A leucine stands out from a helix in this site, a greasy side chain ringed by acidic ones. It belongs to the hemoprotein beta-component of a gammaproteobacterial NADPH sulfite reductase, possibly represented here by just one domain. The binder is an antibody Fv.

Target sequence: MWQSHVAEVGLVGKAPDRYNLHLGGNKEGTRVPKMYKENISSAQILEELDLLVEQWSQDRKADEAFGDFVIRAGVVPEVLVSKRDFHA

Starting binder: VH: EVQLVQSGAEVKKPGDSLKISCKGSGYTFSSFWIGWVRQKPGKGLEWMGIIDADDSNTRYSPSSLGQVSISVDKSISTAYLQWSSLKASDTAMYYCARNVTLLYNGRISQPYRYWGQGTLVTVSS VL: QSVLTQPPSVSAAPGQKVTISCSGSNSNVGSNGVSWYQQLPETAPKLLIYENKTRRSGIPDRFSGSKSGTSATLGITGLQTGDEADYYCGTYDSSSKGYVFGTGTKVTVL

This is the structural model for those sequences.
């Protein structure tokens, strides 16, 4: 579970049990996750991922990865807009 | 297991004060907002307001603003709904409920996943 | 006005289909994800569907949701006597910055 989402989901620690949640990366690591929410607890992260993964499982296109789904669903912006920071 | 357990039924008279409670368990109480929903006899659900259990940031519906007070005591994982002077029209079932906010391309989805069992408040002379 | 309009009641025989409409405005149903709630007699509401069409875990696929413009729809196929309940839509209203429920629809199985 954890490793299958390492490149698609990112956490940046802010304080004890406080994280910025990043979504929309890909498993190859060529698309960096974008910040979705800041300063949220692990409890919030688990609940929000539970619901987002549930949506993905019911609405995914054939072979669509979770990271691609959250971009298509509008949860985070397309990576290409931010790729200019990485030599786009 | 996430549970919201509400205080018992109340029978009151107009003018009485009342404070009803909603105790959360099975989750980190301060991580989520708690909403209150009213249902008058034979009527539908009416959203009353919501409170951030972390900092007590509160928002009321227009019909509830100035009529009722929403508060929390996060040290005992409990949210409250309080009247200073009840009216007969306050007779209703009151539910607490916990939502989550999901953001999509500038739009919001706020499902209420968990609900308390309800507290029946009857106000009559 | 922060009220979503639903028909007061719908009915059908067991095994049939019912649909329940939820009519809102641009600031609520038109802009934000719609949830559907089932309230069985003498019980608290239960979340069935969120974000227009996503079923919660344990909800059978004979419950379906959709949205077009400022109107959302709940469909129930294979109607069973256990489906007799009140059904409410709900969504965030961007103009009032609060939540709003529909007027409720009583489903009767004939």
């Amino acid at each position: 579970m954890w490793q299958s989402h390492v490149a698609e989901v990112g956490l940046v620690g802010k304080a004890p049990d406080r994280y910025n949640l990043h979504l929309g990366g890909n498993k190859e690591g060529t698309r960096v996750p974008k910040m979705y929410k800041e300063n949220i607890s692990s409890a919030q992260i688990l609940e929000e991922l539970d619901l987002l993964v549930e949506q993905w499982s019911q609405d995914r296109k054939a072979d669509e990865a979770f990271g691609d789904f959250v971009i298509r669903a509008g949860v985070v912006p397309e990576v290409l807009v931010s790729k200019r920071d990485f030599h786009a | 297991e996430v549970q919201l357990v509400q205080s018992g039924a109340e029978v009151k008279k107009p003018g009485d004060s009342l404070k009803i409670s909603c105790k959360g368990s099975g989750y980190t109480f301060s991580s989520f907002w708690i909403g209150w929903v009213r249902q008058k006899p034979g009527k539908g659900l009416e959203w009353m307001g919501i409170i951030d259990a972390d900092d007590s940031n509160t928002r009321y519906s227009p019909s509830s603003l100035g009529q009722v007070s929403i508060s929390v005591d996060k040290s005992i994982s409990t949210a409250y709904l309080q009247w200073s002077s009840l009216k007969a029209s306050d007779t209703a079932m009151y539910y607490c409920a916990r939502n989550v906010t999901l953001l999509y391309n500038g739009r919001i989805s706020q499902p209420y996943r968990y609900w308390g069992q309800g507290t029946l408040v009857t106000v009559s002379s | 006005q922060s009220v979503l309009t639903q028909p007061p009641s719908v009915s059908a025989a067991p095994g049939q289909k019912v649909t329940i409409s939820c009519s809102g405005s641009n600031s609520n149903v038109g802009s934000n994800g719609v949830s559907w709630y089932q309230q069985l007699p003498e019980t608290a509401p239960k979340l069935l569907i969120y974000e227009n069409k996503t079923r919660r875990s344990g909800i059978p696929d004979r419950f379906s949701g959709s949205k077009s413009g400022t109107s959302a729809t709940l469909g129930i196929t294979g109607l069973q006597t256990g489906d007799e309940a009140d059904y409410y839509c709900g969504t965030y209203d961007s103009s009032s910055k609060g939540y709003v429920f529909g007027t409720g629809t009583k489903v009767t199985v004939l």

Every structure and binding outcome here is a prediction, with no measured affinity behind it. Binder residues carry H: (heavy chain) or L: (light chain), target residues have no prefix, and numbering is sequential along each chain instead of following an antibody scheme.

That leucine is Leu51, and its helix also carries Glu47, Asp50, Glu54 and Gln55. CDR-H3 lies across this helix, reaching a strand at Tyr36 and a loop at Gly74, while CDR-L2 meets the helix's far end. Each mutant is compared with the parent sequence, the best design so far.

With H:p.Val100Asp + L:p.Tyr50Ser, computed binding goes down sharply. In the parent, H:Val100 of CDR-H3 rests against Glu47, Glu48 and Leu51, and framework residue L:Tyr50 covers Leu51 and hydrogen-bonds to Glu54. The mutant has no reliable pose. An aspartate placed between glutamates probably meets repulsion, though the loss of the ring may contribute.

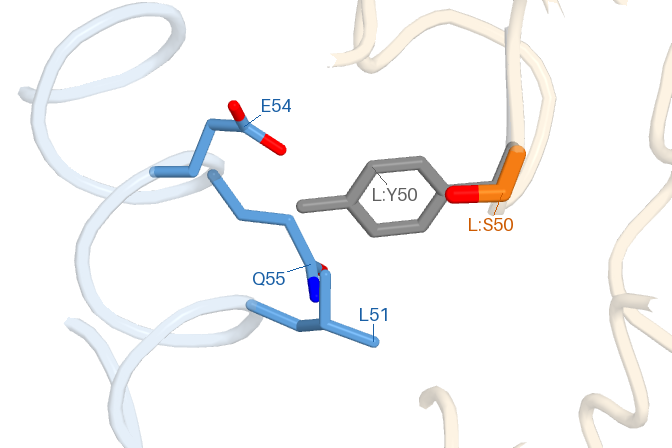
L:p.Tyr50Ser overlaid on the parent's pose beside Leu51, Glu54 and Gln55, with the old side chain gray, the new one orange and target residues blue. The close-ups each come from a single predicted structure, whose polar contacts are dashed; the text follows the consensus of the predictions, so the two can differ.

H:p.Phe32His + H:p.Asp54Gln + H:p.Tyr114Asn is predicted to bind far worse. H:Phe32 in CDR-H1 lies against Ala43, Gln44 and Glu47, a surface the smaller, more polar histidine only grazes. H:Asp54 in CDR-H2 loses its salt bridge to Arg18, and H:Tyr114 its faint touch on Glu47. Nearby CDR-H3 packing also loosens, so the cost may be spread widely.

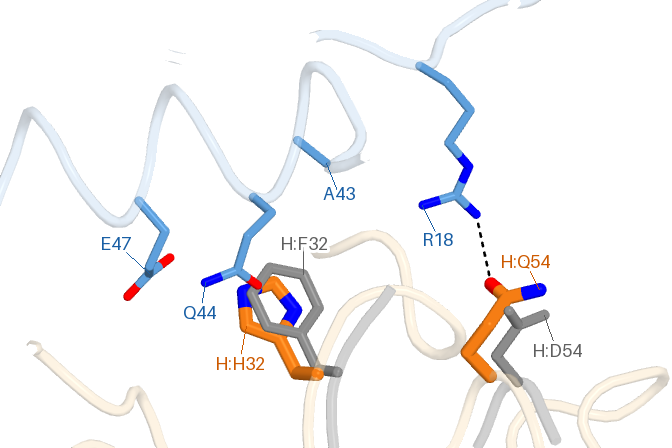
H:p.Phe32His and H:p.Asp54Gln with Arg18, Ala43, Gln44 and Glu47.

For H:p.Leu102Gly + H:p.Asn105Leu + L:p.Arg56Ala, the modelled interaction gets much weaker. The parent's CDR-H3 sets H:Leu102 against Glu48 and Leu51 and joins H:Asn105 to Gly74, backbone to backbone. L:Arg56 in CDR-L2 pairs with Asp50 and Glu54. Stripping away both nonpolar bulk and a complementary charge may be why no dependable pose emerges.

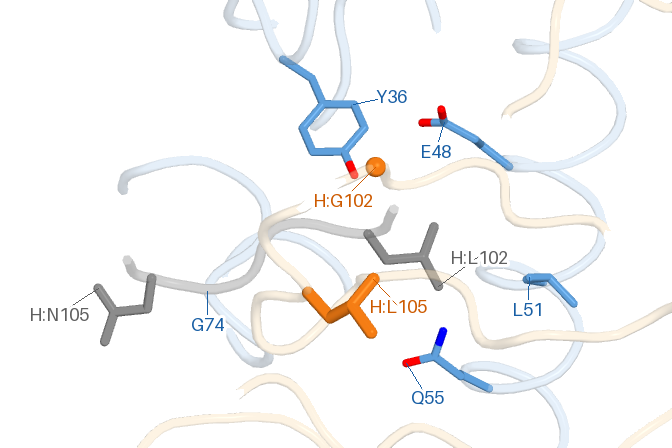
H:p.Leu102Gly and H:p.Asn105Leu overlaid on the parent's pose near Glu48, Leu51 and Gly74.

H:p.Ser31Thr + H:p.Thr101Pro + H:p.Leu102Ile comes out far behind in the prediction, without a trustworthy placement. H:Ser31 in CDR-H1 normally hydrogen-bonds to Ser41, and H:Thr101 in CDR-H3 bonds to Lys37 through its backbone. Proline restricts the backbone and isoleucine branches close to it, so together they may distort the loop.

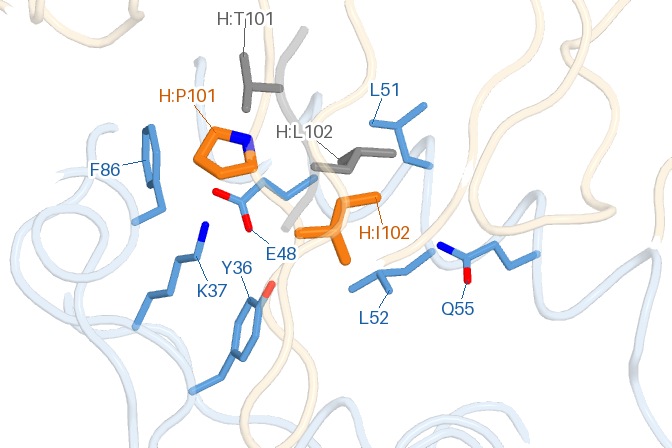
H:p.Leu102Ile and H:p.Thr101Pro with Tyr36, Lys37, Glu48 and Leu51.

Under H:p.Asp54Gln + L:p.Tyr50Val + L:p.Ser57Tyr, computed binding stays about level, and the parent is kept. The Arg18 salt bridge goes, and valine merely brushes Gln55 where the tyrosine made extensive contact. L:Tyr57 in CDR-L2 keeps serine's backbone bond to Glu54. The contacts do not explain this tolerance, but neither H:Asp54 nor L:Tyr50 looks indispensable.

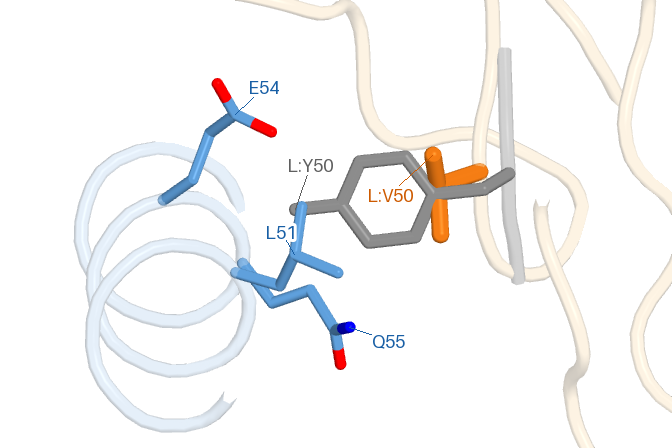
L:p.Tyr50Val with Leu51, Glu54 and Gln55.

The mutant H:p.Ser31Tyr + H:p.Leu102Asn is predicted to bind much worse, and its pose is uncertain. A bulky ring replaces the small serine beside Ser41 and Gln44, while a polar amide replaces the leucine next to Leu51. Crowding, lost hydrophobic contact or both could be responsible.

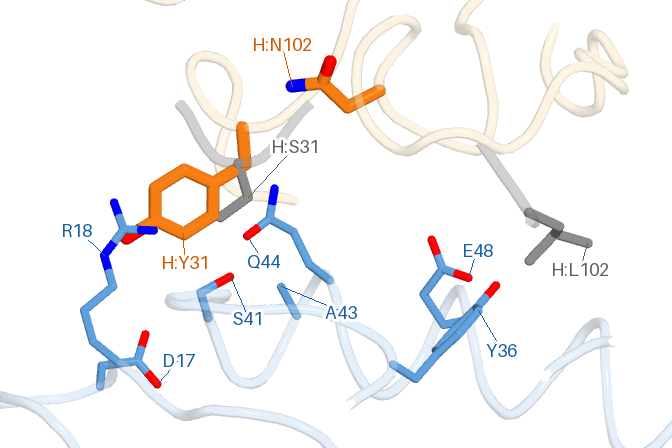
H:p.Ser31Tyr and H:p.Leu102Asn with Ser41, Gln44 and Glu48.

Computed binding drops steeply with H:p.Tyr104Phe + L:p.Lys53Asn. In the parent, H:Tyr104 of CDR-H3 nestles among Leu52, Gln55 and Val75 and hydrogen-bonds to Gln55, while L:Lys53 of CDR-L2 forms a salt bridge with Asp59. The mutant cannot be placed with confidence. Its swaps remove a hydroxyl and a charge, and their effects cannot be separated.

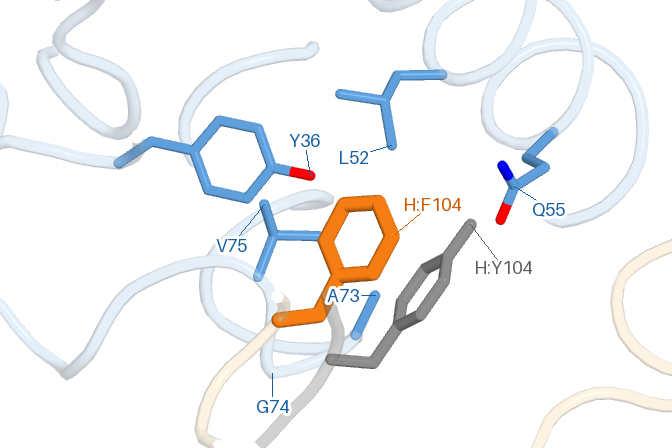
H:p.Tyr104Phe overlaid on the parent's pose near Leu52, Gln55 and Val75.

H:p.Leu102Ala + H:p.Tyr104Ile + L:p.Arg55His makes the modelled interaction far weaker, leaving no credible pose. L:Arg55 in CDR-L2 bonds to Gln58 through its backbone, which histidine could also do. Suspicion therefore falls more on the heavy-chain swaps, which shrink the side chains covering Leu51, Leu52 and Val75.

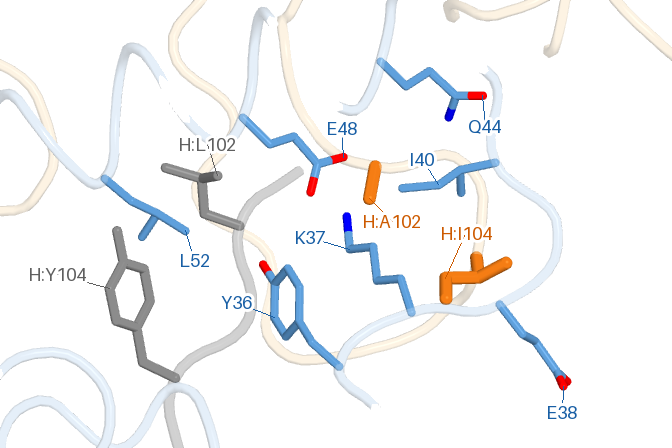
H:p.Tyr104Ile and H:p.Leu102Ala overlaid on the parent's pose near Tyr36, Glu48 and Leu52.

In the prediction, H:p.Arg98His + H:p.Thr101Ala + H:p.Arg113Lys comes out behind. The arginines at the base of CDR-H3 both form salt bridges with Glu47. Histidine, shorter and mostly neutral, loses that link, whereas lysine keeps the bridges to Glu47 and Asp50 but no longer lies against Glu47. H:Ala101 retains the backbone bond to Lys37. New contacts, from H:Ala101 to Phe86 and H:Tyr114 to Glu47, apparently do not compensate.

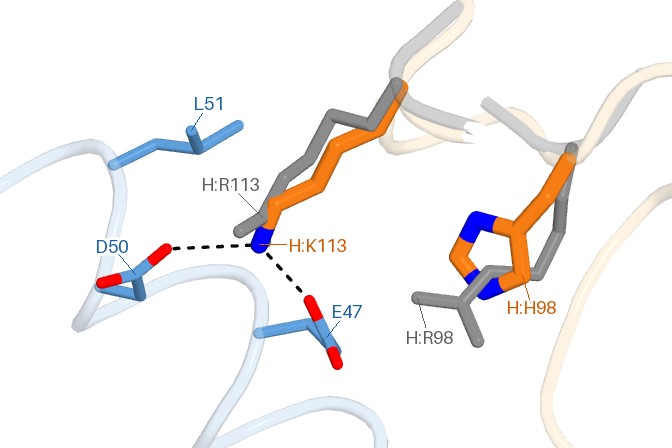
H:p.Arg113Lys and H:p.Arg98His, with the parent overlaid on the mutant's pose, near Glu47, Asp50 and Leu51.

H:p.Leu103Thr + L:p.Ser96Leu is predicted to bind better and becomes the parent sequence. In CDR-H3, threonine keeps the backbone hydrogen bond to Tyr36 while giving up leucine's packing against Tyr36 and Lys37. The CDR-L3 position has no lasting target contact before or after. Nothing here accounts for the gain, although threonine does suit extended backbones like those found beside a strand.

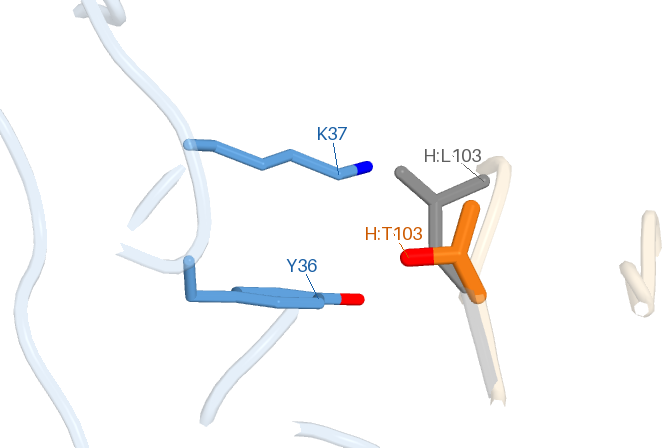
H:p.Leu103Thr with Tyr36 and Lys37.

With H:p.Arg98Leu + H:p.Tyr104Trp, the modelled interaction weakens greatly. Leucine cannot replace the salt bridge to Glu47. Tryptophan still lies against Gln55 and Val75 but lacks the hydrogen bond to Gln55, and L:Arg56 loses its hold on Leu51 and Glu54. A larger ring seems unable to make up for the missing polar links.

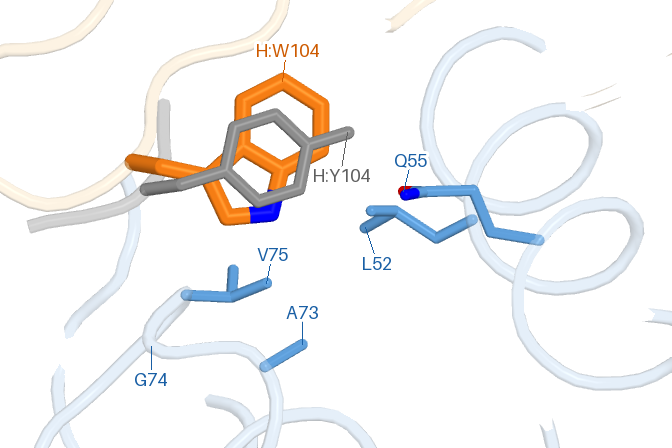
H:p.Tyr104Trp with Gln55, Ala73, Gly74 and Val75.

H:p.Arg113Lys + H:p.Tyr114Ser + L:p.Lys53His sends computed binding down. Lysine again preserves the salt bridges but loses arginine's packing against Glu47, hinting that the flat guanidinium group offers more than charge. Serine drops the light touch on Glu47, and L:His53 trades the Asp59 salt bridge for a hydrogen bond and close packing.

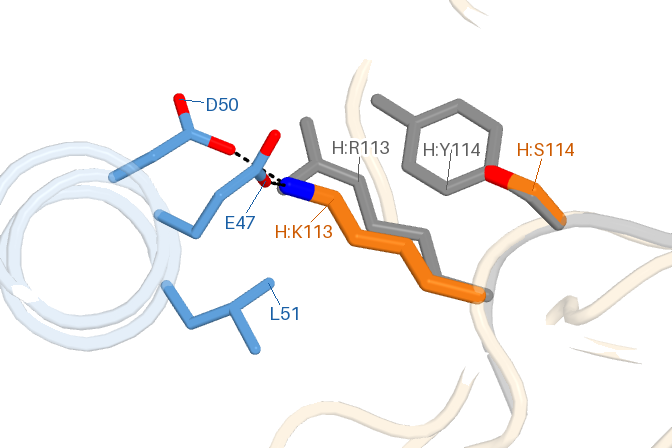
H:p.Arg113Lys and H:p.Tyr114Ser, with the parent overlaid on the mutant's pose, near Glu47, Asp50 and Leu51.

The mutant H:p.Asn99Ile + H:p.Ile108Pro + H:p.Pro111Ile comes out ahead in the prediction, and all its swaps are carried forward. They lie in CDR-H3, yet only H:111 reaches the target, skimming Leu51 before and after, and H:Asn105 even loses packing against Gly74. The contacts offer no explanation; the swaps may help the loop hold its bound shape.

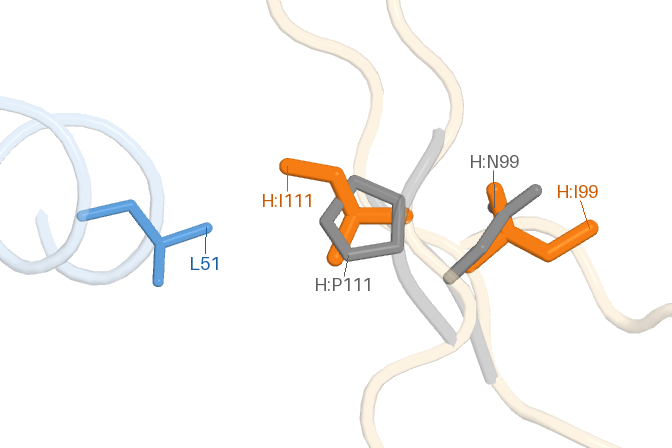
H:p.Pro111Ile and H:p.Asn99Ile with Leu51.

H:p.Thr28Ile + L:p.Lys53Pro + L:p.Arg55Tyr is predicted to bind far worse, with no convincing pose. H:Thr28 in CDR-H1 makes only glancing contact with Ala43, so the light chain is the likelier cause. Proline cannot offer Asp59 a polar partner and may bend CDR-L2, where L:Arg55 bonds to Gln58.

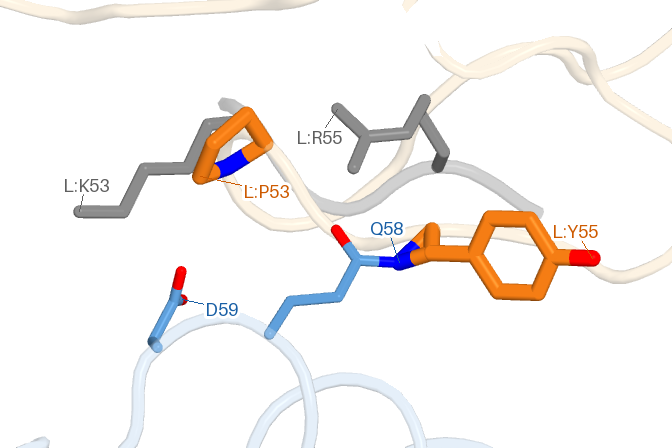
L:p.Arg55Tyr and L:p.Lys53Pro with Gln58 and Asp59.

For H:p.Leu102Asn + H:p.Thr103Ile + L:p.Tyr50Phe, computed binding falls a long way, and the placement is unreliable. H:Leu102 by now touches Glu48, Leu51 and Leu52, a patch that asparagine probably suits poorly. The other swaps remove hydroxyls beside Tyr36 and Glu54, but earlier designs managed without those, which points toward the lost leucine.

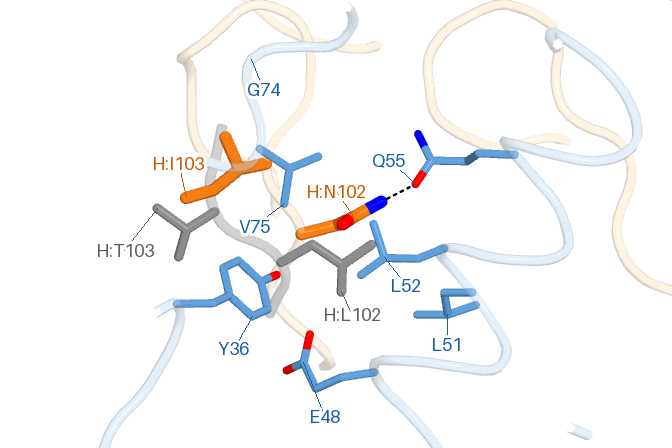
H:p.Leu102Asn and H:p.Thr103Ile with Tyr36, Glu48, Leu51 and Leu52.

With L:p.Lys53His + L:p.Thr54Val + L:p.Arg56Lys, the modelled interaction gets stronger, and this mutant becomes the parent sequence. Within CDR-L2, histidine hydrogen-bonds to Asp59 and leans against it, while valine keeps threonine's contact with Gln55 but not Glu54. L:Arg56 has by this stage slipped to a marginal touch on Glu54; lysine restores the salt bridge and contact with Leu51. That is a plausible source of the gain, though no mutant isolates it. The same histidine appeared earlier in a mutant that fell behind, so its own effect is unclear.

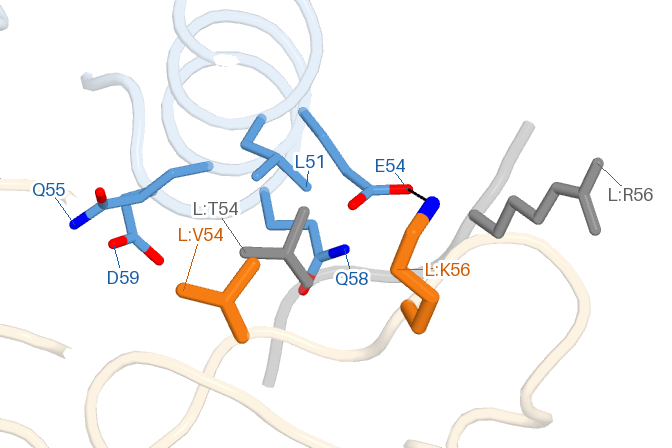
L:p.Thr54Val and L:p.Arg56Lys with Leu51, Glu54 and Gln55.

H:p.Phe32Tyr + H:p.Leu102Ser + H:p.Tyr104Leu comes out far behind in the prediction. The pose shifts, and H:Tyr32 only skims Gln44 and Glu47. H:Ser102 leaves the leucine patch to hydrogen-bond with Gln55, while H:Leu104 loses both that bond and Val75. Links to Ser41 and Arg18 vanish too. Fresh polar contacts appear, but seemingly cannot replace the original packing.

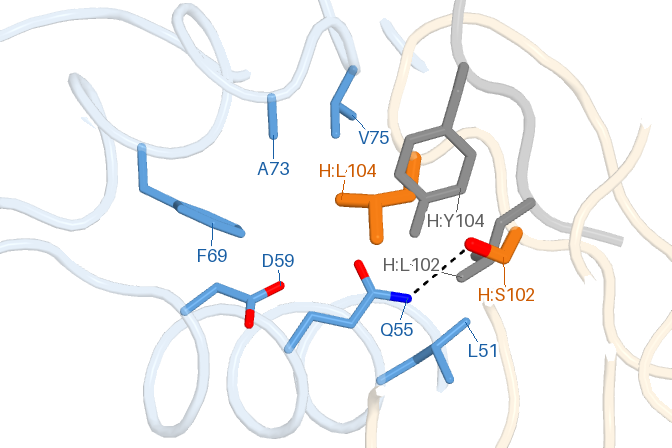
H:p.Tyr104Leu and H:p.Leu102Ser, with the parent overlaid on the mutant's pose, near Leu51, Gln55, Ala73 and Val75.

The best design overall carries H:p.Asn99Ile + H:p.Leu103Thr + H:p.Ile108Pro + H:p.Pro111Ile + L:p.Lys53His + L:p.Thr54Val + L:p.Arg56Lys + L:p.Ser96Leu. It is predicted to bind far better than the starting design, with a confidently modelled interface.

Final binder: VH: EVQLVQSGAEVKKPGDSLKISCKGSGYTFSSFWIGWVRQKPGKGLEWMGIIDADDSNTRYSPSSLGQVSISVDKSISTAYLQWSSLKASDTAMYYCARIVTLTYNGRPSQIYRYWGQGTLVTVSS VL: QSVLTQPPSVSAAPGQKVTISCSGSNSNVGSNGVSWYQQLPETAPKLLIYENHVRKSGIPDRFSGSKSGTSATLGITGLQTGDEADYYCGTYDSSLKGYVFGTGTKVTVL

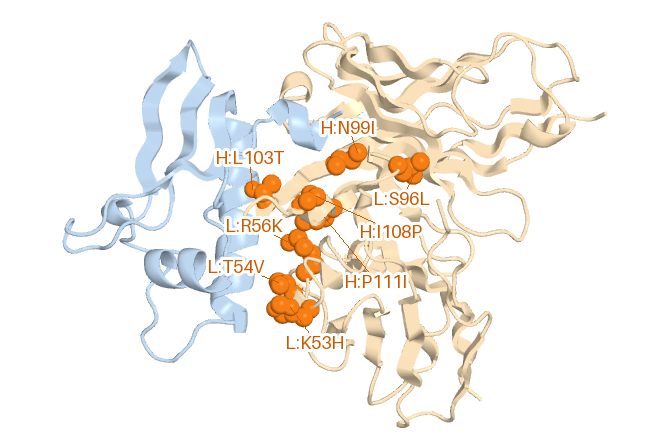
The whole final complex, with the target pale blue, the binder pale orange and side chains that differ from the start as orange spheres.

The predictions favor a nonpolar center over Leu51 and Leu52, supplied by H:Val100 and H:Leu102, with H:Tyr104 bridging Gln55 and Val75 and H:Phe32 against the start of the helix. Around this center they favor positive charge: arginines at H:98 and H:113 for Glu47 and Asp50, and lysine at L:56 for Glu54. A polar partner at L:53 suits Asp59, and backbone hydrogen bonds secure Tyr36, Lys37 and Gly74.

Every mutant that replaces H:Leu102 or H:Tyr104 comes out far behind, even with a close relative, although these swaps always come with others. The predictions also argue against an acid at H:100 and against proline at H:101 or L:53. The room for improvement appears to lie in CDR-L2 and in the CDR-H3 positions that support the central contacts.